The target is a bacterial Sel1 repeat family protein.

Target sequence: MPHGISCALTGLWHDANGDWNTAHRVIQAGNSEEDAWVHAYLHRKEGDIDNAHYWYRRCNRQPAIESLENEWTTIAIALLEKDTDARST

Starting antibody Fv, with each chain numbered sequentially: VH: EVQLVQSGAEVKKPGESLKISCKGSGYTFTSYWIGWVRQMPGKGLEWMGDINLNTSYTYYSEKFKVQVTISADKSISTAYLQWSSLKASDTAMYYCARPYNPDTPGFVYWGQGTLVTVSS VL: DIVMTQTPLSLSVTPGQPASISCRSSQSPKNSDVDNELHWYLQKPGQSPQLLIYEISNRLEGVPDRFSGSGSGTDFTLKISRVEAEDVGVYYCMQLFGAWLTFGQGTKVEIK

This is the structural model for those sequences.
């Protein structure tokens, strides 16, 4: 697991490696908007639509309708862009 | 400094249309959902629905989803609640409300209310 | 659909005495992600509602410490340790369940 990355990125990494339970546990430890977004995605992936809606509301987003693979990629790109911006300031 | 200012009281007849407004100020309007809450005379609070101000995506309470339309115009920081054909049973106070922050989803900032009276 | 039931619906309290309001959810949350999304509001006469307690037991900034919230599962309680004249109004619990919000029917608190 990469050193020094956010709960949100760590969660996506575990999910990509097929470990949904660890991804979910890691995300539950975070409280950022980005953590809520990954949290919503994880519940959508498992089919817990009510929980997914709760977390989309928490991150100020409408529920995703794109494929799970596309949403994962969208989140990952957004997190990496934010991380890059934070380092450049 | 966060304020939600609603349009003024309305007196209407059954069958007329109506659109009431809620203007947000003192914060980044598109960063928060806006909810609408009904209170009939002498009755309790009823959640009607919420709108995401960035995308216009809307959640509706099942009771209200065919009764009203919730919309927004983010260019003027305004959310709307709209009826195509009012009924006497729509007589109520209507509030808009916003959460404090993502970690506190309860409504903290409330508009002053818009009294809608529908009678023949 | 979730129903939030408050008891009592009306409460007359001698000034300085405690008051207790119960809120019961018709359904227990199936997972811990939403267990604590229970909030308490006060609507004073002629005013908009105001948040008092969020997430079961947290007082919003500026709310007096005579207000406290507790509970878990389906049963929640708001307590006022010493009721004052400014506490008059209607108290509502509200639960967020998924994307949906449900208010209790309200408890009117009056001074006798």
């Amino acid at each position: 697991m990469p050193h020094g990355i956010s709960c949100a990125l760590t969660g996506l990494w575990h999910d990509a490696n097929g470990d949904w339970n660890t991804a979910h546990r890691v995300i539950q430890a975070g409280n950022s908007e980005e953590d809520a977004w990954v949290h919503a995605y994880l519940h959508r992936k498992e089919g817990d639509i009510d929980n997914a809606h709760y977390w989309y509301r928490r991150c100020n987003r409408q529920p995703a309708i794109e494929s799970l693979e596309n949403e994962w990629t969208t989140i990952a790109i957004a997190l990496l862009e934010k991380d890059t911006d934070a380092r450049s300031t | 400094e966060v304020q939600l200012v609603q349009s003024g009281a309305e007196v209407k007849k059954p069958g007329e249309s109506l659109k009431i407004s809620c203007k947000g100020s003192g914060y980044t309007f598109t960063s928060y959902w806006i909810g609408w809450v009904r209170q009939m005379p002498g009755k309790g609070l009823e959640w009607m629905g919420d709108i995401n101000l960035n995308t216009s995506y809307t959640y509706y309470s099942e009771k209200f989803k065919v009764q009203v339309t919730i919309s927004a115009d983010k260019s003027i920081s305004t959310a709307y609640l709209q009826w195509s054909s009012l009924k006497a049973s729509d007589t109520a106070m209507y509030y808009c409300a916003r959460p404090y922050n993502p970690d506190t989803p309860g409504f903290v900032y409330w508009g002053q209310g818009t009294l809608v009276t529908v009678s023949s | 659909d979730i129903v939030m039931t408050q008891t009592p619906l009306s409460l007359s309290v001698t000034p300085g005495q405690p008051a207790s309001i119960s809120c019961r959810s018709s359904q227990s949350p199936k997972n811990s992600d939403v267990d604590n999304e229970l909030h308490w509001y006060l609507q004073k006469p002629g005013q908009s509602p105001q948040l008092l307690i969020y997430e079961i037991s947290n007082r919003l900034e500026g709310v007096p410490d005579r207000f406290s919230g507790s509970g878990s599962g389906t049963d929640f309680t708001l307590k006022i340790s010493r009721v004052e004249a400014e506490d008059v109004g209607v108290y509502y619990c509200m639960q967020l369940f998924g994307a949906w919000l449900t208010f209790g029917q309200g408890t009117k608190v009056e001074i006798k």

All structures and binding effects described here are predicted by computation, and none has been measured in a laboratory.

Trial 1 makes the change H:P102L, which outperforms the starting design in silico. (H: and L: mark the binder's heavy and light chains, and target residues carry no prefix.) The proline, in CDR-H3, meets the target only through a backbone hydrogen bond to R58. Leucine keeps that bond and also lays its side chain against R58 and N60. The added packing probably outweighs the losses on the light chain, where L:E37 gives up its salt bridge to R58, and L:L96 and L:A99 no longer rest against R57 and H53, respectively. This design becomes the baseline, the running best on which further changes are made.

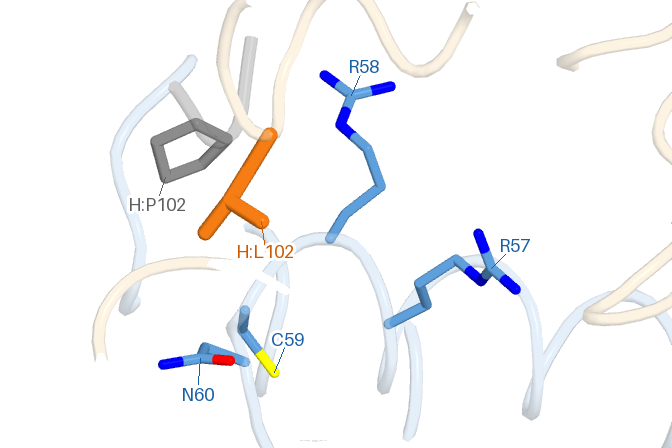
H:P102L beside target R57, R58, C59 and N60, with the old side chain in gray, the new one in orange and target residues in blue. Each close-up shows one of several predicted models, with close polar atoms joined by dashes; the text follows the consensus of the predictions, so the two can differ.

In trial 2, H:Y57F leaves predicted binding about the same. This CDR-H2 tyrosine lies against Q62 and P63 in a target loop, and phenylalanine does likewise. The two differ only by a hydroxyl, so the ring seems to supply the useful contact. The baseline keeps tyrosine.

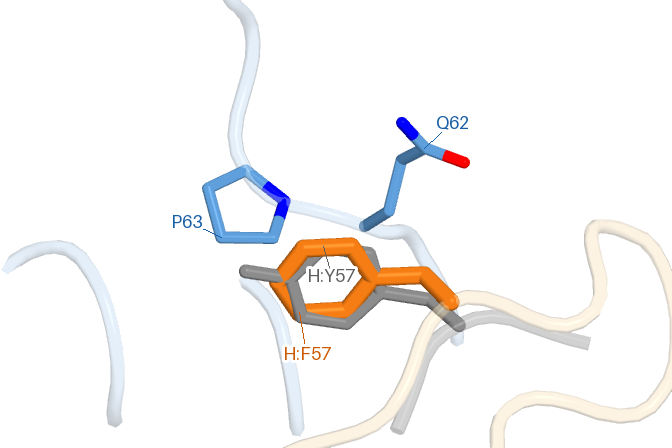
H:Y57F with target residues Q62 and P63.

H:N54Q, in trial 3, also makes no real difference in silico. The asparagine, again in CDR-H2, only grazes N60. Glutamine offers the same amide on a longer arm, but the extra reach brings no firmer contact, and the change is not kept.

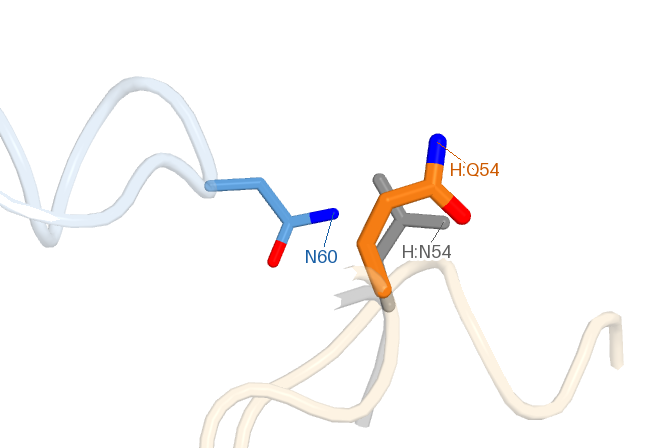
H:N54Q with target residue N60.

Trial 4 tries H:W33D, which is predicted to bind far worse. The CDR-H1 tryptophan packs against R57 and hydrogen bonds to its backbone, whereas aspartate forms a salt bridge with that arginine. Nearby, the hydrogen bonds from H:T30 to N60 and from H:Y59 to H53 disappear. New packing by H:Y59 on R57, L:A99 on H53 and L:W100 on target D50 does not make up the difference. R57 already has a charge partner in H:D50, so another carboxylate is probably worth much less than a broad aromatic face. Tryptophan stays.

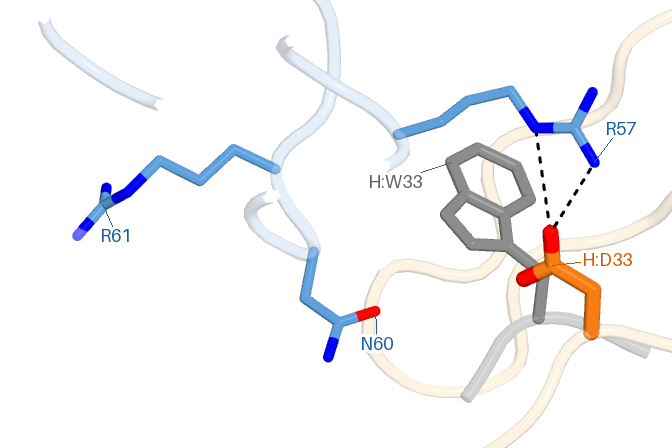
H:W33D with target residues R57, N60 and R61.

Trial 5 combines H:S31T+H:Y57P+H:Y59P and underperforms the baseline by a wide margin in silico. Beforehand, H:S31 in CDR-H1 brushes N60, H:Y57 covers Q62 and P63, and H:Y59 hydrogen bonds to H53 while packing against H53 and P63. Afterwards the complex cannot be modelled reliably, so there are no new contacts to read. The prolines remove two aromatic side chains and may distort the CDR-H2 backbone, though the loss cannot be assigned to any single change. All three are discarded.

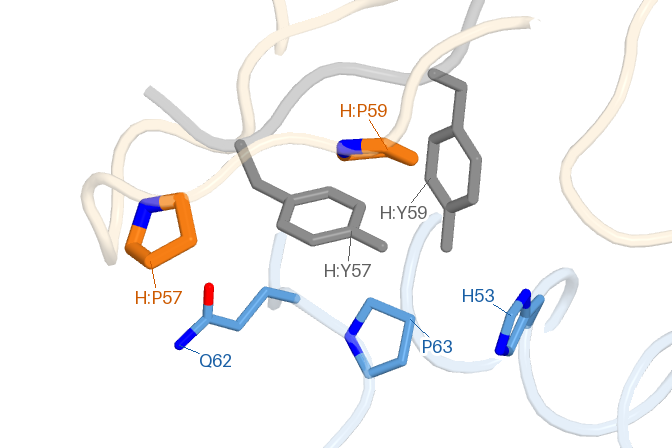
H:Y57P and H:Y59P with target residues H53, Q62 and P63.

With H:Y57N alone, trial 6 is also predicted to bind far worse. A small polar amide replaces the ring that lies over Q62 and P63, and the antibody no longer has a dependable placement on the target. Since phenylalanine is tolerated here, the likely requirement is a ring, or at least a sizeable nonpolar surface, to set against the proline. The baseline is unchanged.

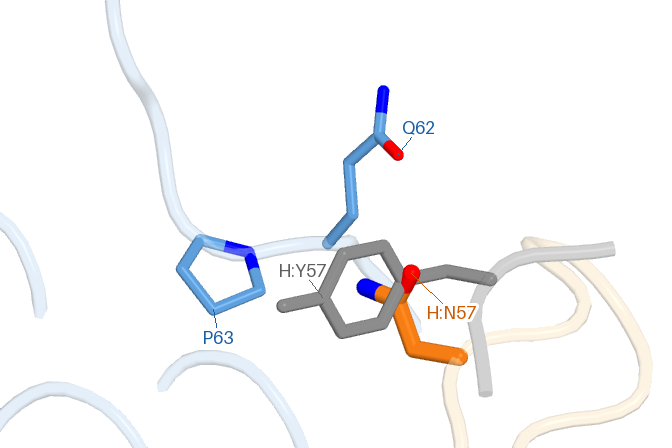
H:Y57N with target residues Q62 and P63.

Trial 7 moves to the light chain with L:V34A, and the design is predicted to bind better. Valine in CDR-L1 packs against Y54 on a target helix, and alanine holds that contact with less bulk. Meanwhile L:A99 in CDR-L3 regains its packing against H53. One reading is that the branched valine is more than this spot needs, and that trimming it lets the light chain settle more comfortably along the helix. The baseline now carries H:P102L+L:V34A.

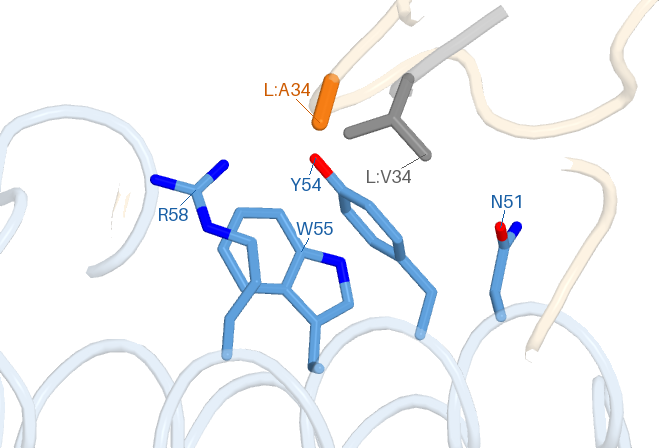
L:V34A with target residues N51, Y54, W55 and R58.

H:Y57F returns in trial 8 and comes out level with the new baseline in silico. Either ring sits against Q62 and P63, so the hydroxyl still looks dispensable after the light-chain change. The substitution is not adopted here.

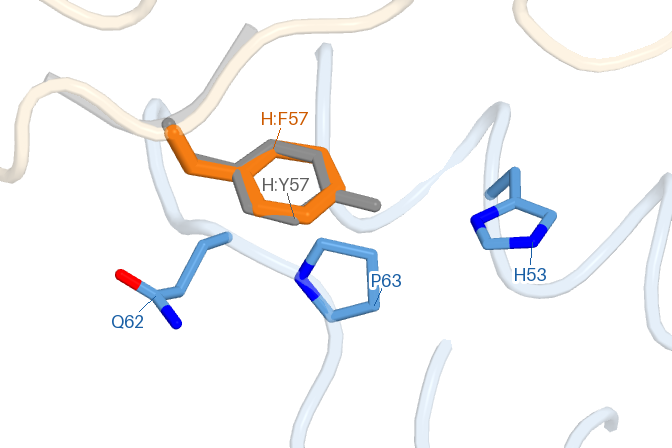
H:Y57F with target residues H53, Q62 and P63.

In trial 9, H:W33Y is predicted to bind about as well as the baseline. Tyrosine loses the hydrogen bond that tryptophan makes to the backbone of R57, but it still packs against that residue. Set beside the aspartate result, this suggests that aromatic cover for the arginine matters more than the hydrogen bond, at least in this background. With nothing gained, tryptophan remains.

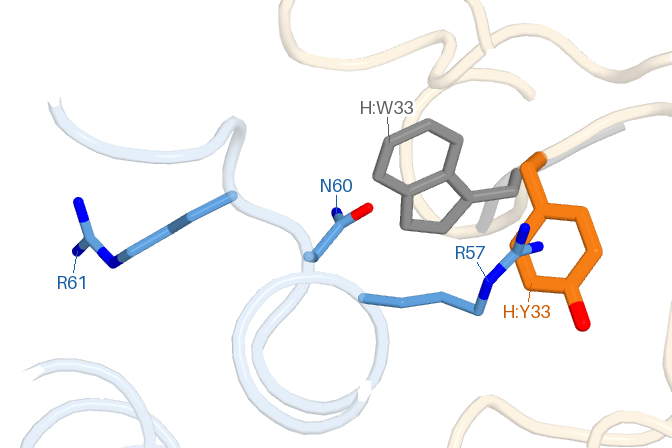
H:W33Y with target residues R57, N60 and R61.

Trial 10, H:Y59S, underperforms heavily in silico. This CDR-H2 tyrosine spans helix and loop on the target, hydrogen bonding to H53 and packing against both H53 and P63. With serine, no trustworthy model of the complex emerges. Serine has a hydroxyl too, but it presumably lacks the reach to deliver it to H53, and it has no ring to fill the space. The change is dropped.

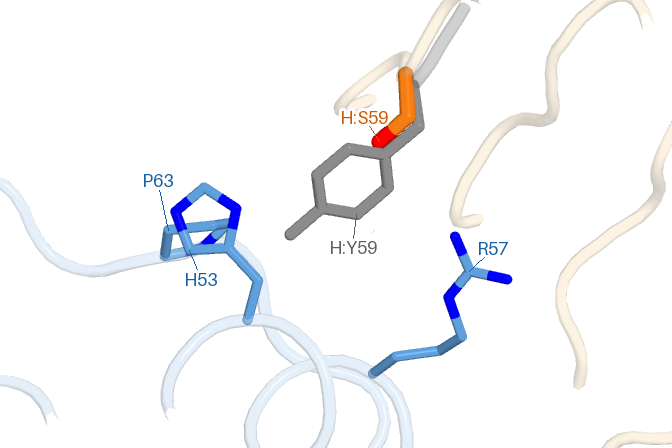
H:Y59S with target residues H53, R57 and P63.

Predicted binding holds steady with H:D103E in trial 11. The CDR-H3 aspartate forms a salt bridge with R58, while the longer glutamate packs against the arginine instead. The new contact may offset the old one, or the salt bridge may contribute little in the first place. The baseline retains aspartate.

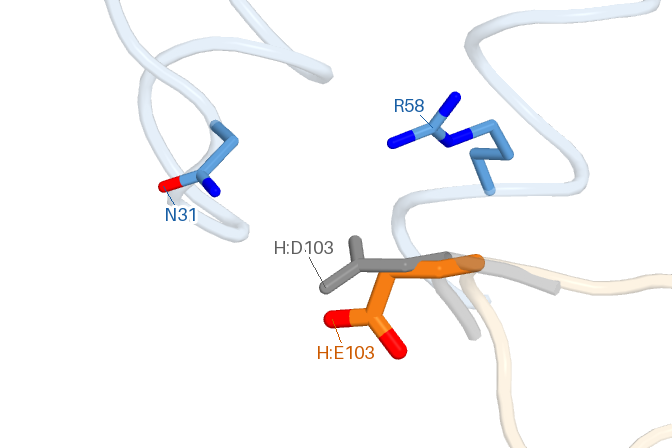
H:D103E with target residues N31 and R58.

Trial 12 introduces H:S31Y, which is predicted to bind worse. In the current baseline, this CDR-H1 serine makes a backbone hydrogen bond to N60. With tyrosine the bond is gone and only a glancing contact remains. A side chain can disturb a main-chain interaction by shifting its loop, and the rigid ring may do that here. Serine is kept.

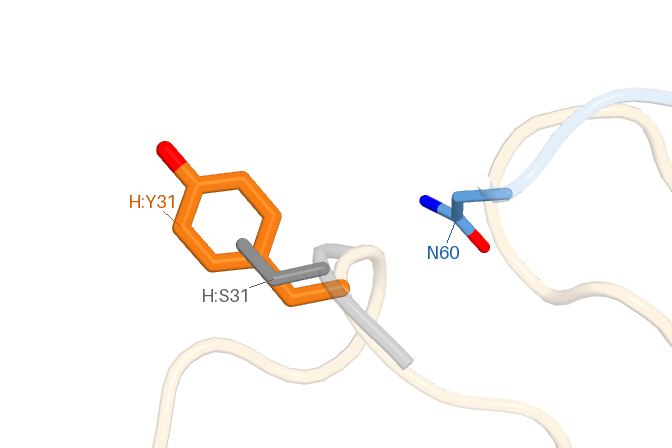
H:S31Y with target residue N60.

L:N31S, the change in trial 13, performs on a par with the baseline in silico. The CDR-L1 asparagine makes only marginal contact with N51, and serine gains a backbone hydrogen bond to it. Elsewhere, R57 loses its packing with H:W33 and picks up packing with L:A99. These shifts appear to cancel, so the new hydrogen bond brings no net benefit and the change is not carried forward.

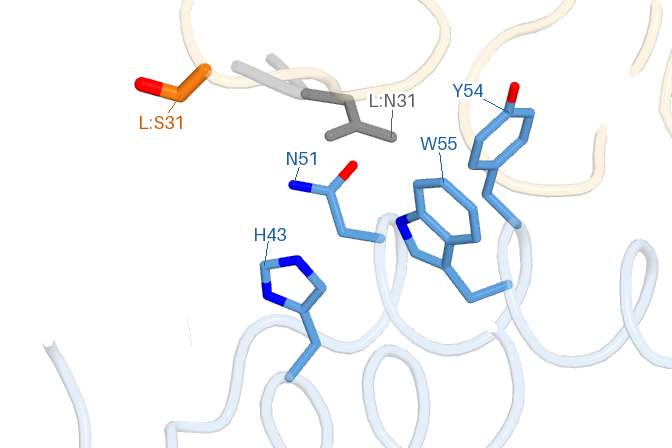
L:N31S with target residues H43, N51, Y54 and W55.

Trial 14 combines H:Y57F+H:P105L+L:F97Y and outperforms the baseline in silico. H:F57 lies against Q62 and P63 just as the tyrosine does. In CDR-H3, H:P105 has no persistent contact with the target, whereas leucine reaches Y54 and R57 and packs against both. In CDR-L3, L:F97 also lacks a stable contact, and tyrosine just skims target D50. L:W100 loses its packing against H53.

The leucine is the most plausible contributor, since it adds nonpolar surface against a tyrosine ring and an arginine side chain, and H:Y57F alone is neutral. Neither H:P105L nor L:F97Y is tested separately, however, so the gain belongs to the combination. All three changes enter the baseline.

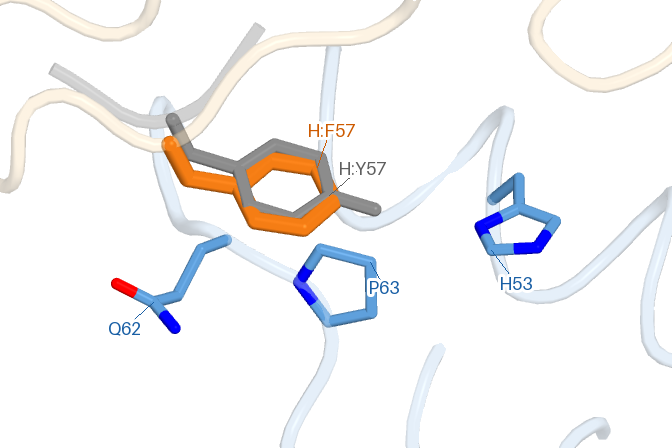
H:Y57F with target residues H53, Q62 and P63.

Trial 15 repeats H:W33Y, and this time it is predicted to bind worse. Where tryptophan packs against R57 and hydrogen bonds to its backbone, tyrosine now hardly reaches it. H:D50 also stops packing against R57, H:S31 loses its backbone hydrogen bond to N60, and H:N52 loses its bond to the N60 backbone. Tyrosine thus seems an adequate substitute only while it stays against the arginine, as in trial 9, and the three changes adopted since may have altered that fit. Tryptophan is retained.

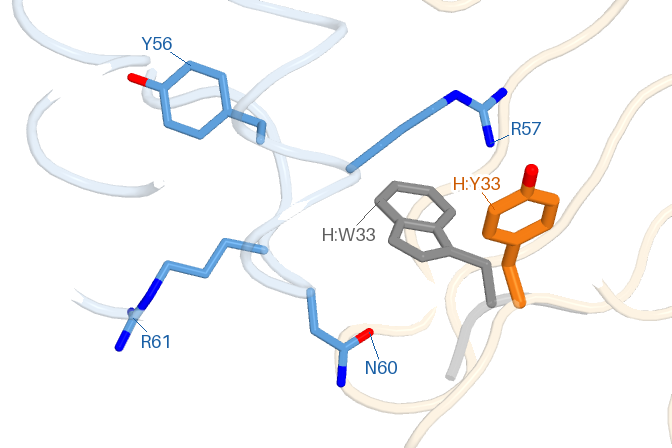
H:W33Y with target residues Y56, R57, N60 and R61.

In trial 16, H:F107R underperforms in silico. Neither residue at this CDR-H3 position makes a lasting contact with the target, so direct contacts do not explain the result. Both H:W33 and H:D50 lose their packing against R57, though. The phenylalanine may support the binding site from within the antibody, a role poorly suited to a charged, flexible arginine. The change is set aside.

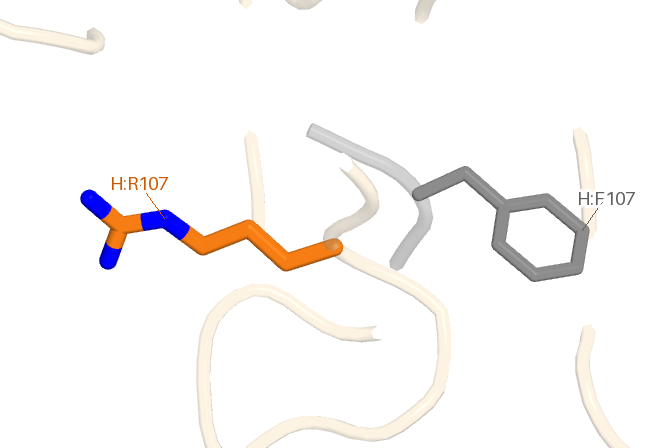
H:F107R, with the old binder laid onto the new pose and no target residue close enough to be drawn.

Trial 17 makes the change H:S31R, with no appreciable effect on predicted binding. Arginine preserves the serine's backbone hydrogen bond to N60 and adds a salt bridge to E33, which H:L102 now packs against as well. The cost of ordering and desolvating a long charged side chain may absorb those gains. The comparison with tyrosine suggests that keeping the bond to N60 matters more here than size alone. Serine stays in the baseline.

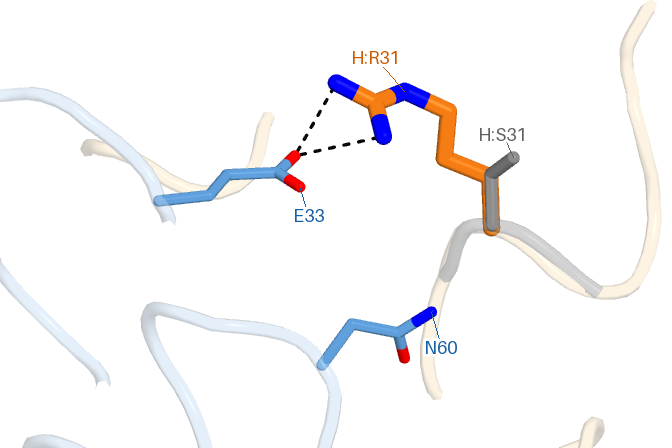
H:S31R with target residues E33 and N60.

The best design overall is the one from trial 14, carrying H:Y57F+H:P102L+H:P105L+L:V34A+L:F97Y. It is predicted to bind far better than the starting antibody, and its interface is modelled with moderate confidence.

Final design: VH: EVQLVQSGAEVKKPGESLKISCKGSGYTFTSYWIGWVRQMPGKGLEWMGDINLNTSFTYYSEKFKVQVTISADKSISTAYLQWSSLKASDTAMYYCARPYNLDTLGFVYWGQGTLVTVSS VL: DIVMTQTPLSLSVTPGQPASISCRSSQSPKNSDADNELHWYLQKPGQSPQLLIYEISNRLEGVPDRFSGSGSGTDFTLKISRVEAEDVGVYYCMQLYGAWLTFGQGTKVEIK

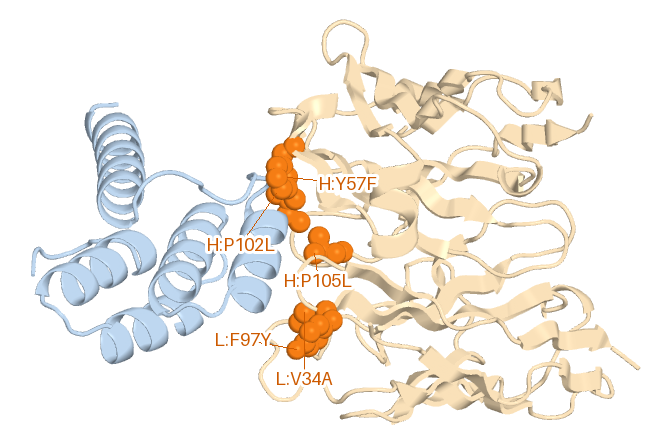
The whole final complex, with the target in pale blue, the binder in pale orange and the side chains that differ from the start as orange spheres.

Against this target, the predictions favor a binder that packs closely along the helical residues H53, Y54, R57 and R58 and continues over the loop from N60 to P63. R57 is central. It is best served by tryptophan at H:33, with H:D50 supplying the countercharge and L:A99 a backbone hydrogen bond. The loop calls for aromatic rings: tyrosine or phenylalanine at H:57 over Q62 and P63, and tyrosine at H:59 linking P63 to H53. N60 is held by hydrogen bonds from H:T30, H:S31 and H:N52.

The predicted gains come with adjustments to nonpolar fit: leucine at H:102 beside R58 and N60, a small alanine at L:34 against Y54, and, as part of a combination, leucine at H:105 against Y54 and R57. In the final model, L:E37 and L:L96 also meet Y54, and L:D33 hydrogen bonds to H39, H43 and W55, though these binder positions are never varied.

The predictions disfavor small polar residues in place of the rings at H:33, H:57 and H:59, as well as tyrosine at H:31 and arginine at H:107. Prolines at H:57 and H:59 are suspect, and tyrosine at H:33 is tolerated in one background but not another. Extra salt bridges or hydrogen bonds at the edges of the site bring no clear computed benefit, so the better prospect is to preserve the aromatic contacts and refine the packing around them.